The target is a CGNR zinc finger domain-containing protein from Actinomycetota, possibly a single domain of it.

Target sequence: MLVQAFVNTLDVEDDADSLQRSSDLSAWLAAAGLGAADAALDAADLTAAVALRETLRAALRRHHDPADDVLTLNGPPLRLGFDGDGRPFVLGDGEGKGAGAGLARLLDIVVTAAAEGTWERLKVCPEQRCQWAFYDASRNRSGTWCSMAVCGSRVKMRAYRARQASTSA

Starting nanobody, numbered sequentially along the chain: EVQLVESGGGLVQAGGSLRLSCAASGSISRIVVMGWYRQAPGKQRVVVASILGGSYIYYSNSVKGRFTISRDNAKNTVYLQMNSLKPEDTAVYYCWLWGLVSNQYWGQGTQVTVSS

The two are predicted to dock like this:
């Protein structure tokens, strides 16, 4: 779910991005409990966060559009930590003043979801213009659309407009 | 344009409860974050509770287990139920909404005072 919210800071169809400035990233990370609201982030932090977001979007597309190549993210070093119950988790560099710790926490959530078998329930809408991230809560993991009311309506309107354009020719 | 109106603050004794409401007016697109901040005297504004992407809920450690954030989509309203209030919860509480196009909207704030 938090990864879903992160990927959805960009609406691909409307080209609307909530993460335009490093201060937007600070506010988002604070709202997620992944950083301080007054953290002084820079352009490199924002670039890293946007790269992670789009790498995650691409990874989620692979759930319906597999490929043979490996997606990788070049980022700060990650380390393995163990909590008070001995459970492993992913650590960022921890000492940086940037976004690294918060982004490492997002990666830990991804790894945990994969280990728990819930990663395949997180999907992006297969409509190329949409690509909105959604959680497939259906019993057999067969959910396809992010929202029929939203995405279906957009598909209907595009089909209607295409028919109108071809009939006026 | 979105306008936010908070209500429900006031004076309460320690151990008491308050329910804050924030009604949003205007045209609201997809919401990135909505939630509550607070600012104690002489301190910076900090996150209390938030809903990200319409479904993920975060609580700060200081309020976890005592406060509950919720949303009524039909009324475009977000709530903060505050139980087991402590004097350290005394602050101005701000409603906060962040729309898809990087527009962040803040309410005017509502005072919560918890007496010992």
């Amino acid at each position: 779910m938090l990864v879903q919210a992160f990927v959805n800071t960009l609406d691909v169809e409307d080209d609307a991005d909530s993460l335009q400035r490093s201060s937007d990233l600070s506010a988002w990370l604070a709202a997620a409990g992944l950083g301080a609201a007054d953290a002084a982030l820079d352009a490199a932090d924002l670039t890293a966060a946007v790269a992670l977001r789009e790498t995650l979007r691409a990874a989620l597309r692979r759930h319906h559009d597999p490929a043979d190549d490996v997606l990788t993210l070049n980022g700060p070093p990650l380390r393995l930590g163990f909590d008070g119950d001995g459970r492993p988790f992913v650590l960022g560099d921890g000492e940086g003043k940037g976004a690294g710790a918060g982004l490492a926490r997002l990666l830990d959530i991804v790894v945990t979801a994969a280990a728990e078998g819930t990663w395949e329930r997180l999907k992006v809408c297969p409509e190329q213009r949409c690509q909105w991230a959604f959680y497939d809560a259906s019993r057999n993991r067969s959910g396809t659309w992010c929202s029929m009311a939203v995405c279906g309506s957009r598909v209907k309107m595009r089909a209607y407009r295409a028919r109108q354009a071809s009939t006026s020719a | 344009e979105v306008q936010l109106v908070e209500s429900g603050g006031g004076l309460v004794q320690a151990g008491g409860s308050l329910r804050l409401s924030c009604a949003a007016s205007g045209s609201i697109s997809r919401i990135v974050v909505m939630g509550w901040y607070r600012q104690a005297p002489g301190k910076q504004r900090v996150v209390v509770a938030s809903i990200l992407g319409g479904s993920y809920i975060y609580y700060s450690n200081s309020v976890k287990g005592r406060f509950t954030i919720s949303r009524d989509n039909a009324k475009n309203t977000v709530y903060l139920q505050m139980n087991s209030l402590k004097p350290e919860d005394t602050a101005v509480y701000y409603c906060w909404l962040w729309g898809l196009v990087s527009n962040q909207y803040w309410g005017q704030g509502t005072q919560v005072t918890v007496s010992s």

Every structure and binding outcome here is computed, not measured.

Round 1. What do S55→K and G99→P do together? Binder S55 in CDR2 grazes target M1, and G99 in CDR3 grazes target S18.

Prediction: The pair is computed to be strongly unfavorable. Neither new residue keeps a steady target contact. The added charge or proline's restricted backbone could be responsible, but their effects cannot be separated.

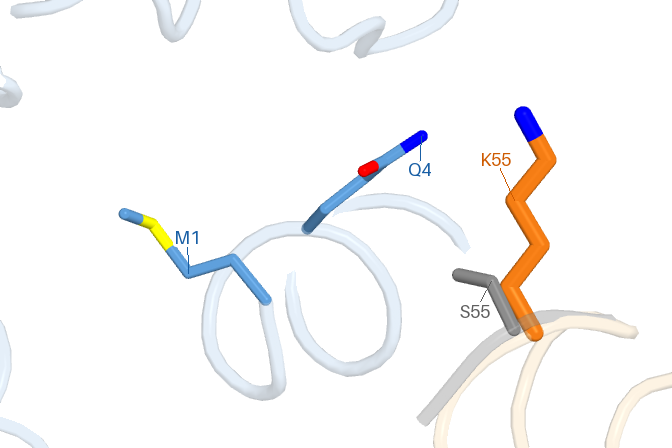
S55→K near target M1 and Q4, with the old side chain gray, the new one orange and target residues blue. Each close-up shows one of several predicted models, with close polar atoms joined by dashes; only those that persist from model to model count as bonds in the text.

Round 2. How does the starting design respond to R30→L with Y56→R? Binder R30 in CDR1 forms a salt bridge with target D11, rests on W132 and lies near the like-charged R154. Y56 in CDR2 lies against target M1 and L2.

Prediction: Predicted affinity decreases sharply, and the binder cannot be placed reliably. Losing the salt bridge or putting a charge beside nonpolar residues might each explain this.

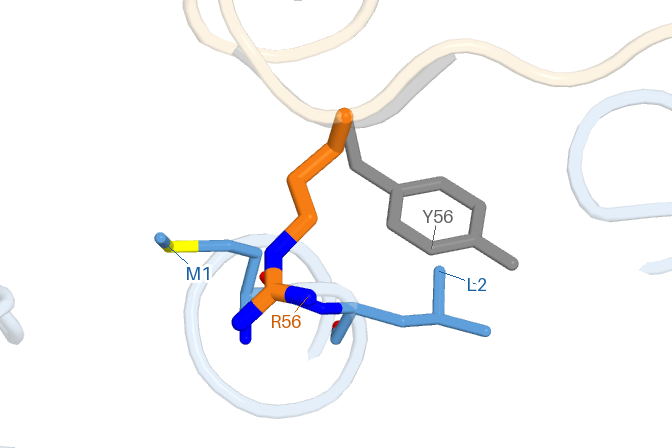
Y56→R beside target M1 and L2, with the variant laid onto the earlier pose.

Round 3. What follows from V101→T? Binder V101 in CDR3 only brushes target A16 and Q20.

Prediction: Predicted affinity increases, and this becomes the running best. T101 just brushes Q20, while neighboring binder L100 gains a backbone-to-backbone hydrogen bond with target S18. Threonine, similar in shape but more polar, may help the loop settle.

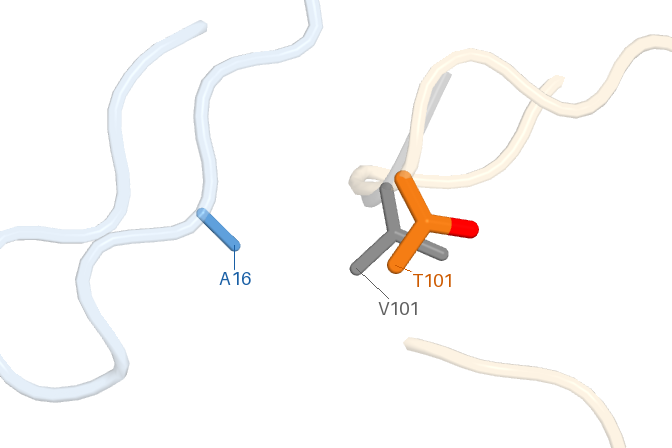
V101→T near target A16.

Round 4. With T101 in place, what does S102→V do? Binder S102 in CDR3 hydrogen-bonds to target D24 and to the backbone of D17 and S18.

Prediction: Predicted affinity is lower than for the running best. Valine makes only glancing contacts with target D17, S18 and Q20. Binder V32 gains contact with S18, but L100 loses its backbone bond and V47 leaves target A30. The serine hydroxyl probably helps anchor CDR3.

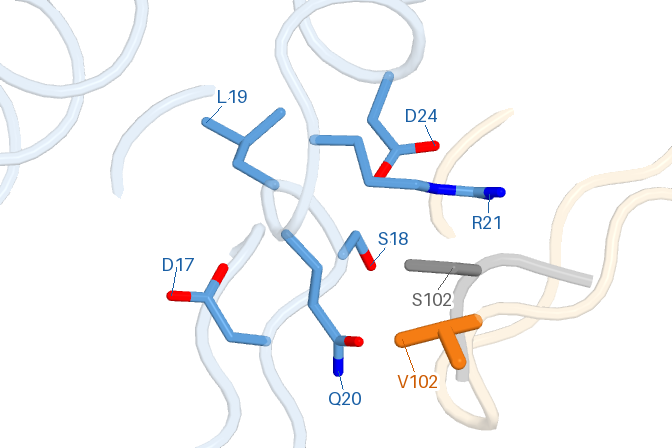
S102→V among target D17, S18, L19, Q20, R21 and D24.

Round 5. How does S50→I fare? Binder S50 in CDR2 sits against target A31, in a helix, and hydrogen-bonds to its backbone.

Prediction: This mutation is computed to be highly unfavorable, and no dependable complex emerges. Isoleucine cannot make the side-chain hydrogen bond and may be too bulky so close to the helix.

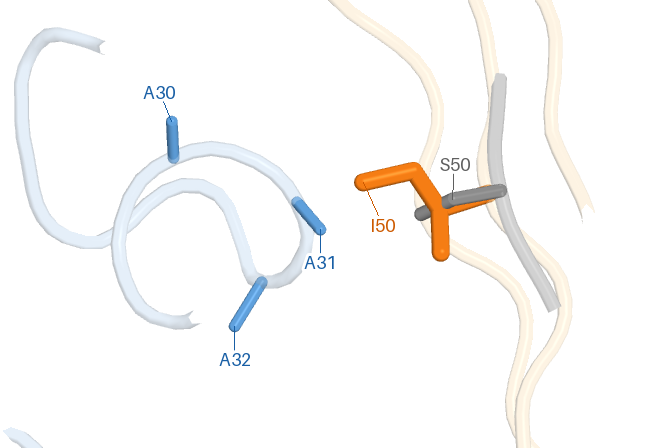
S50→I by target A30, A31 and A32, with the variant laid onto the earlier pose.

Round 6. What is the effect of Y56→L? The binder's tyrosine covers target M1 and L2 at the start of the chain.

Prediction: Predicted affinity falls far below the running best, and the binding mode becomes uncertain. Nonpolar character alone seems insufficient, so the ring's breadth or reach may matter.

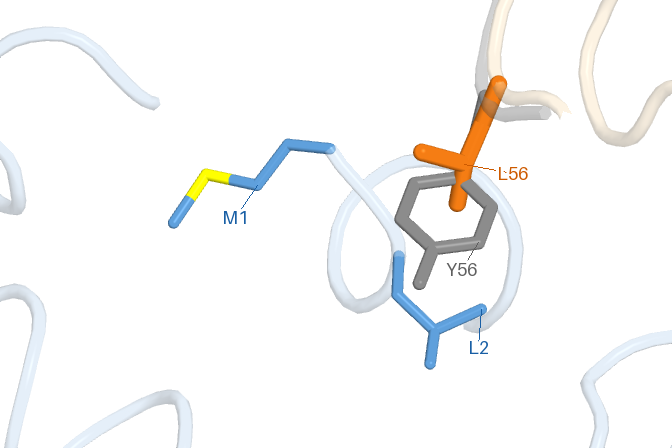
Y56→L beside target M1 and L2.

Round 7. What happens when L52→S accompanies L100→H? Binder L52 in CDR2 nestles against target W28, A31 and A32. L100 in CDR3 contacts target T9 and D11 and shares a backbone hydrogen bond with S18.

Prediction: Predicted affinity is much lower, with no trustworthy placement of the binder. Both mutations replace leucine with something more polar, which may weaken packing, though neither can be singled out.

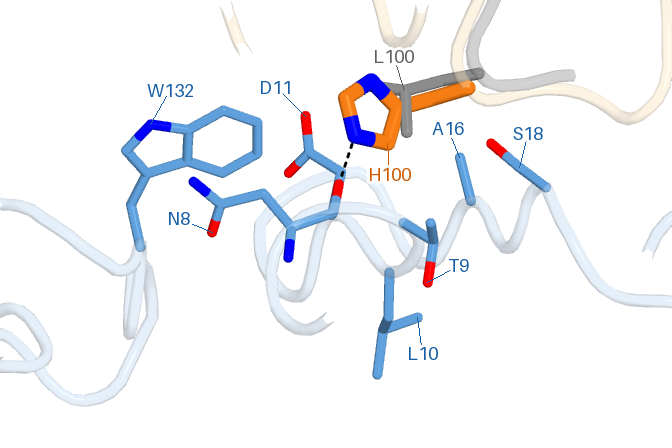
L100→H among target N8, T9, L10, D11, A16, S18 and W132.

Round 8. What does Y58→R do? Binder Y58 in CDR2 lies over target A32 and G33, where a helix gives way to a loop.

Prediction: The exchange is computed to be unfavorable. Arginine touches the same residues, so the contacts alone do not explain it. A flexible, charged chain may cover this surface less well than a rigid ring.

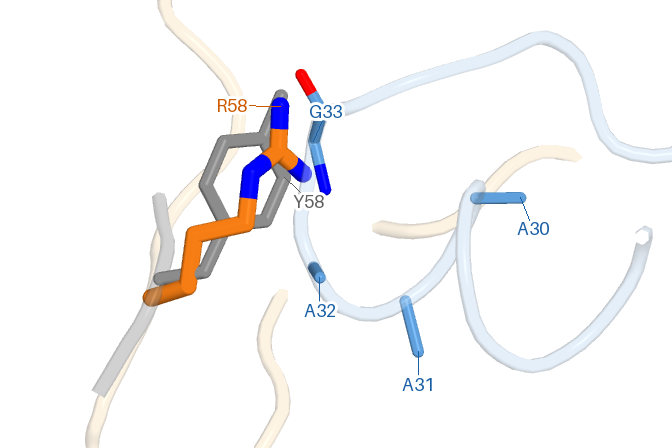
Y58→R near target A30, A31, A32 and G33.

Round 9. And Y58→T, replacing the same binder ring over target A32 and G33?

Prediction: Predicted affinity decreases steeply relative to the running best. Threonine hydrogen-bonds to the backbone of target A31 and touches A32, but no longer reaches G33. Binder V47 also loses target A30, and L100 loses its backbone bond. The new hydrogen bond apparently cannot make up for the ring.

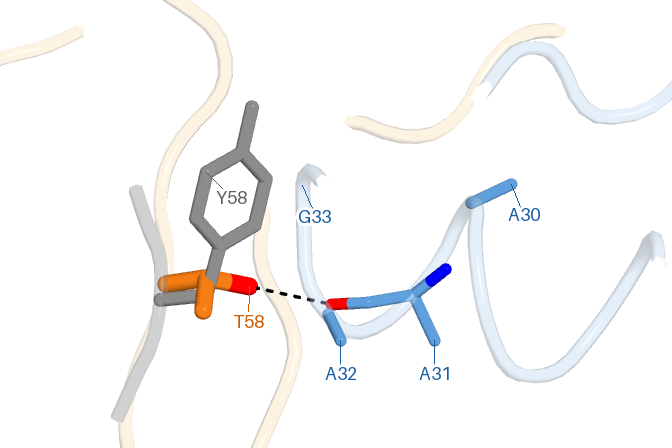
Y58→T near target A30, A31, A32 and G33.

Round 10. What comes of G54→D? Binder G54 in CDR2 has no lasting contact with the target.

Prediction: The mutation is computed to be favorable and joins T101 in the running best. Aspartate only skims target Q4, and binder V47 loses contact with target A30, so the contacts offer little explanation. An effect on loop shape or charge is possible.

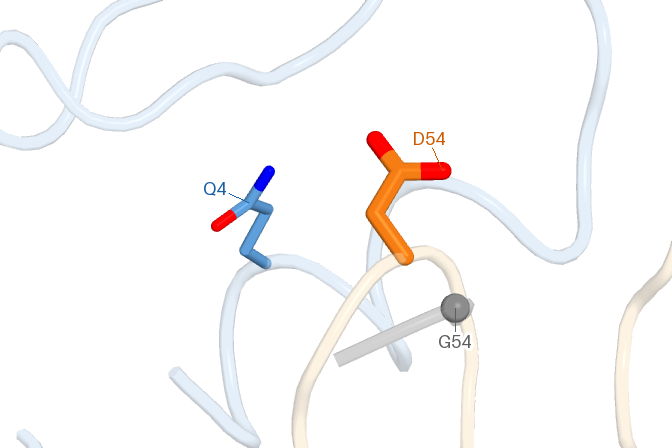
G54→D near target Q4.

Round 11. How does this design take Y58→L? The binder's tyrosine still rests on target A32 and G33.

Prediction: Predicted affinity is far lower, although leucine contacts both residues. With charged, polar and aliphatic replacements all trailing tyrosine, the likeliest inference is that its flat ring suits these small target residues.

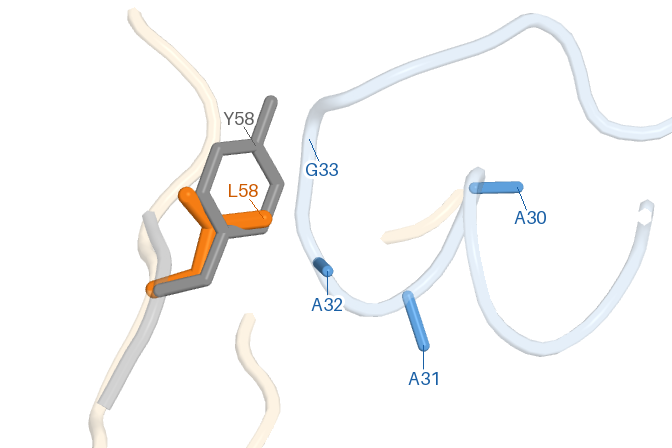
Y58→L near target A30, A31, A32 and G33.

Round 12. What about D54→L? Binder D54 sits at the interface's edge, in light contact with target Q4.

Prediction: Leucine is computed to be strongly unfavorable, and D54 stays. Contact with Q4 remains faint and does not account for the drop. This position may prefer a small or polar residue to a bulky nonpolar one.

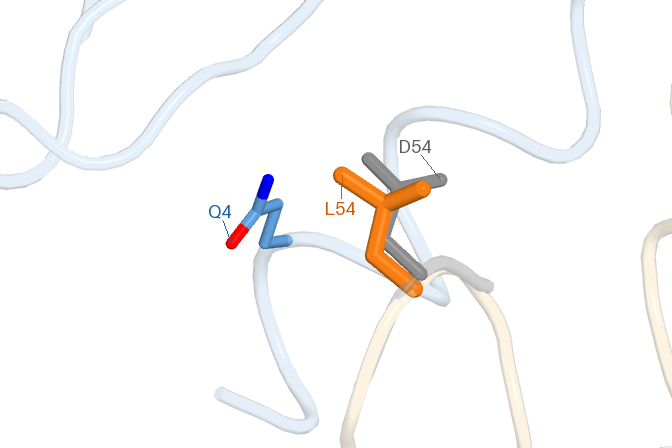
D54→L near target Q4.

Round 13. What results from combining R30→I and Y58→K? Binder R30 pairs with target D11 and leans on W132, while Y58 covers target A32 and G33.

Prediction: Predicted affinity decreases greatly, and the modelled pose is unreliable. Earlier rounds suggest that losing Y58 could suffice, so the cost of removing the salt bridge remains unknown.

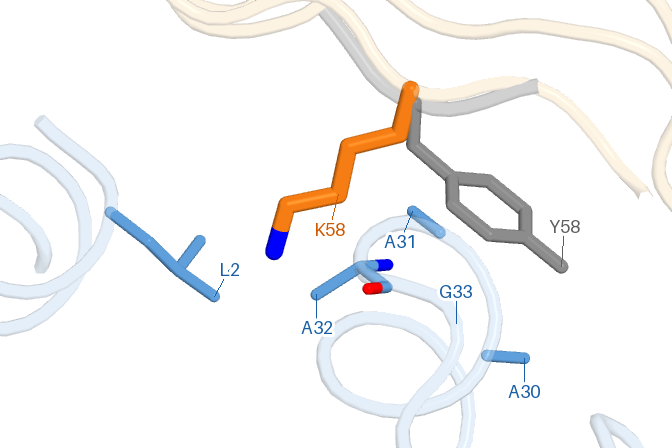
Y58→K near target L2, A30, A31, A32 and G33, with the variant laid onto the earlier pose.

Round 14. How does Y56→K compare with the running best, where binder Y56 meets target M1 and L2?

Prediction: Predicted affinity is much lower, and the binder finds no well-defined position. Since leucine also fares poorly here, the missing ring is a more consistent explanation than the added charge.

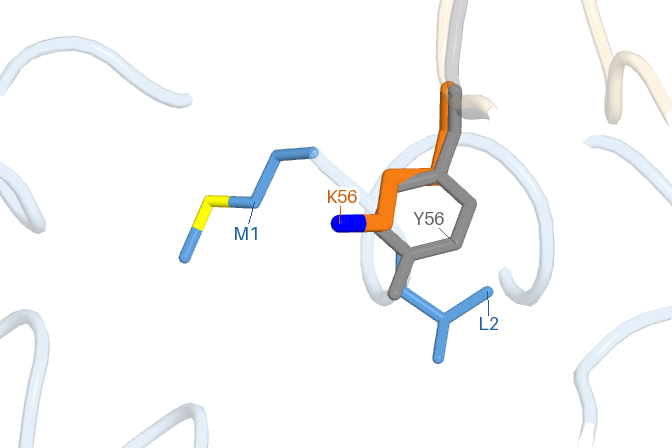
Y56→K beside target M1 and L2.

Round 15. What do W98→L and L100→M do together in CDR3? Binder W98 contacts target S18, D24, A27 and W28, and L100 now touches target T9, D11 and W132.

Prediction: Predicted affinity is higher, and both mutations are kept. L98 retains target S18 and W28, while M100 meets D11, A16 and W132. Binder V32 gains target S18, V47 regains A30 and Y58 gains A31, though V33 loses A31. A smaller residue at 98 and a more flexible one at 100 may let the surfaces fit more closely, but neither earns the credit alone.

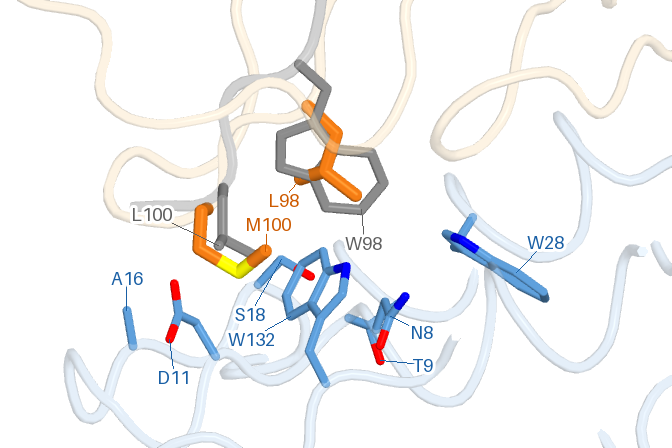
W98→L and L100→M among target N8, T9, D11, A16, S18, W28 and W132.

The best design overall carries G54→D, W98→L, L100→M and V101→T. Its predicted affinity is far higher than the starting design's, and its interface is modelled with confidence.

Final sequence: EVQLVESGGGLVQAGGSLRLSCAASGSISRIVVMGWYRQAPGKQRVVVASILGDSYIYYSNSVKGRFTISRDNAKNTVYLQMNSLKPEDTAVYYCWLLGMTSNQYWGQGTQVTVSS

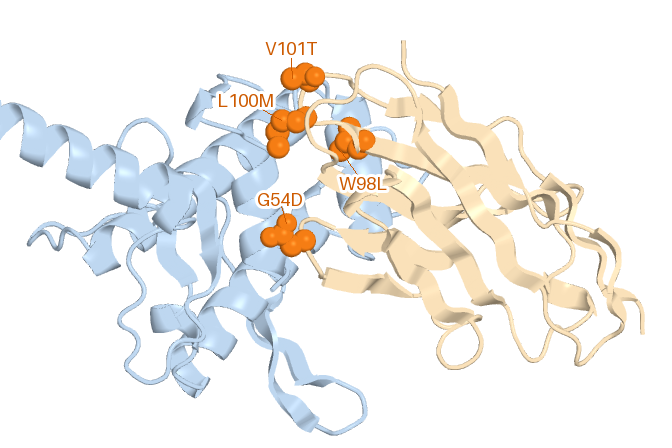
The final complex, with the target pale blue, the binder pale orange and side chains that differ from the start as orange spheres.

For this target, the predictions favor close coverage of its alanine-rich helix, from A27 to A32. Binder V47, L52, W96 and L98 supply nonpolar surface there, and small S50 hydrogen-bonds to the helix backbone. Tyrosine is preferred at binder position 56, against target M1 and L2, and at 58, across the helix end.

Around the target's D11 to S18 loop, the predictions favor binder L98 and M100 as a pair, with T101 and a hydrogen-bonding serine at 102. In the final model, binder Q104 provides hydrogen bonds to target D24 and the S23 backbone. Binder R30 keeps its salt bridge with target D11, though its contribution is never tested alone. At binder position 54, aspartate is preferred to glycine or leucine.

The predictions argue against replacing either tyrosine with an aliphatic or positively charged side chain, and against branched nonpolar residues at binder positions 50, 54 and 102.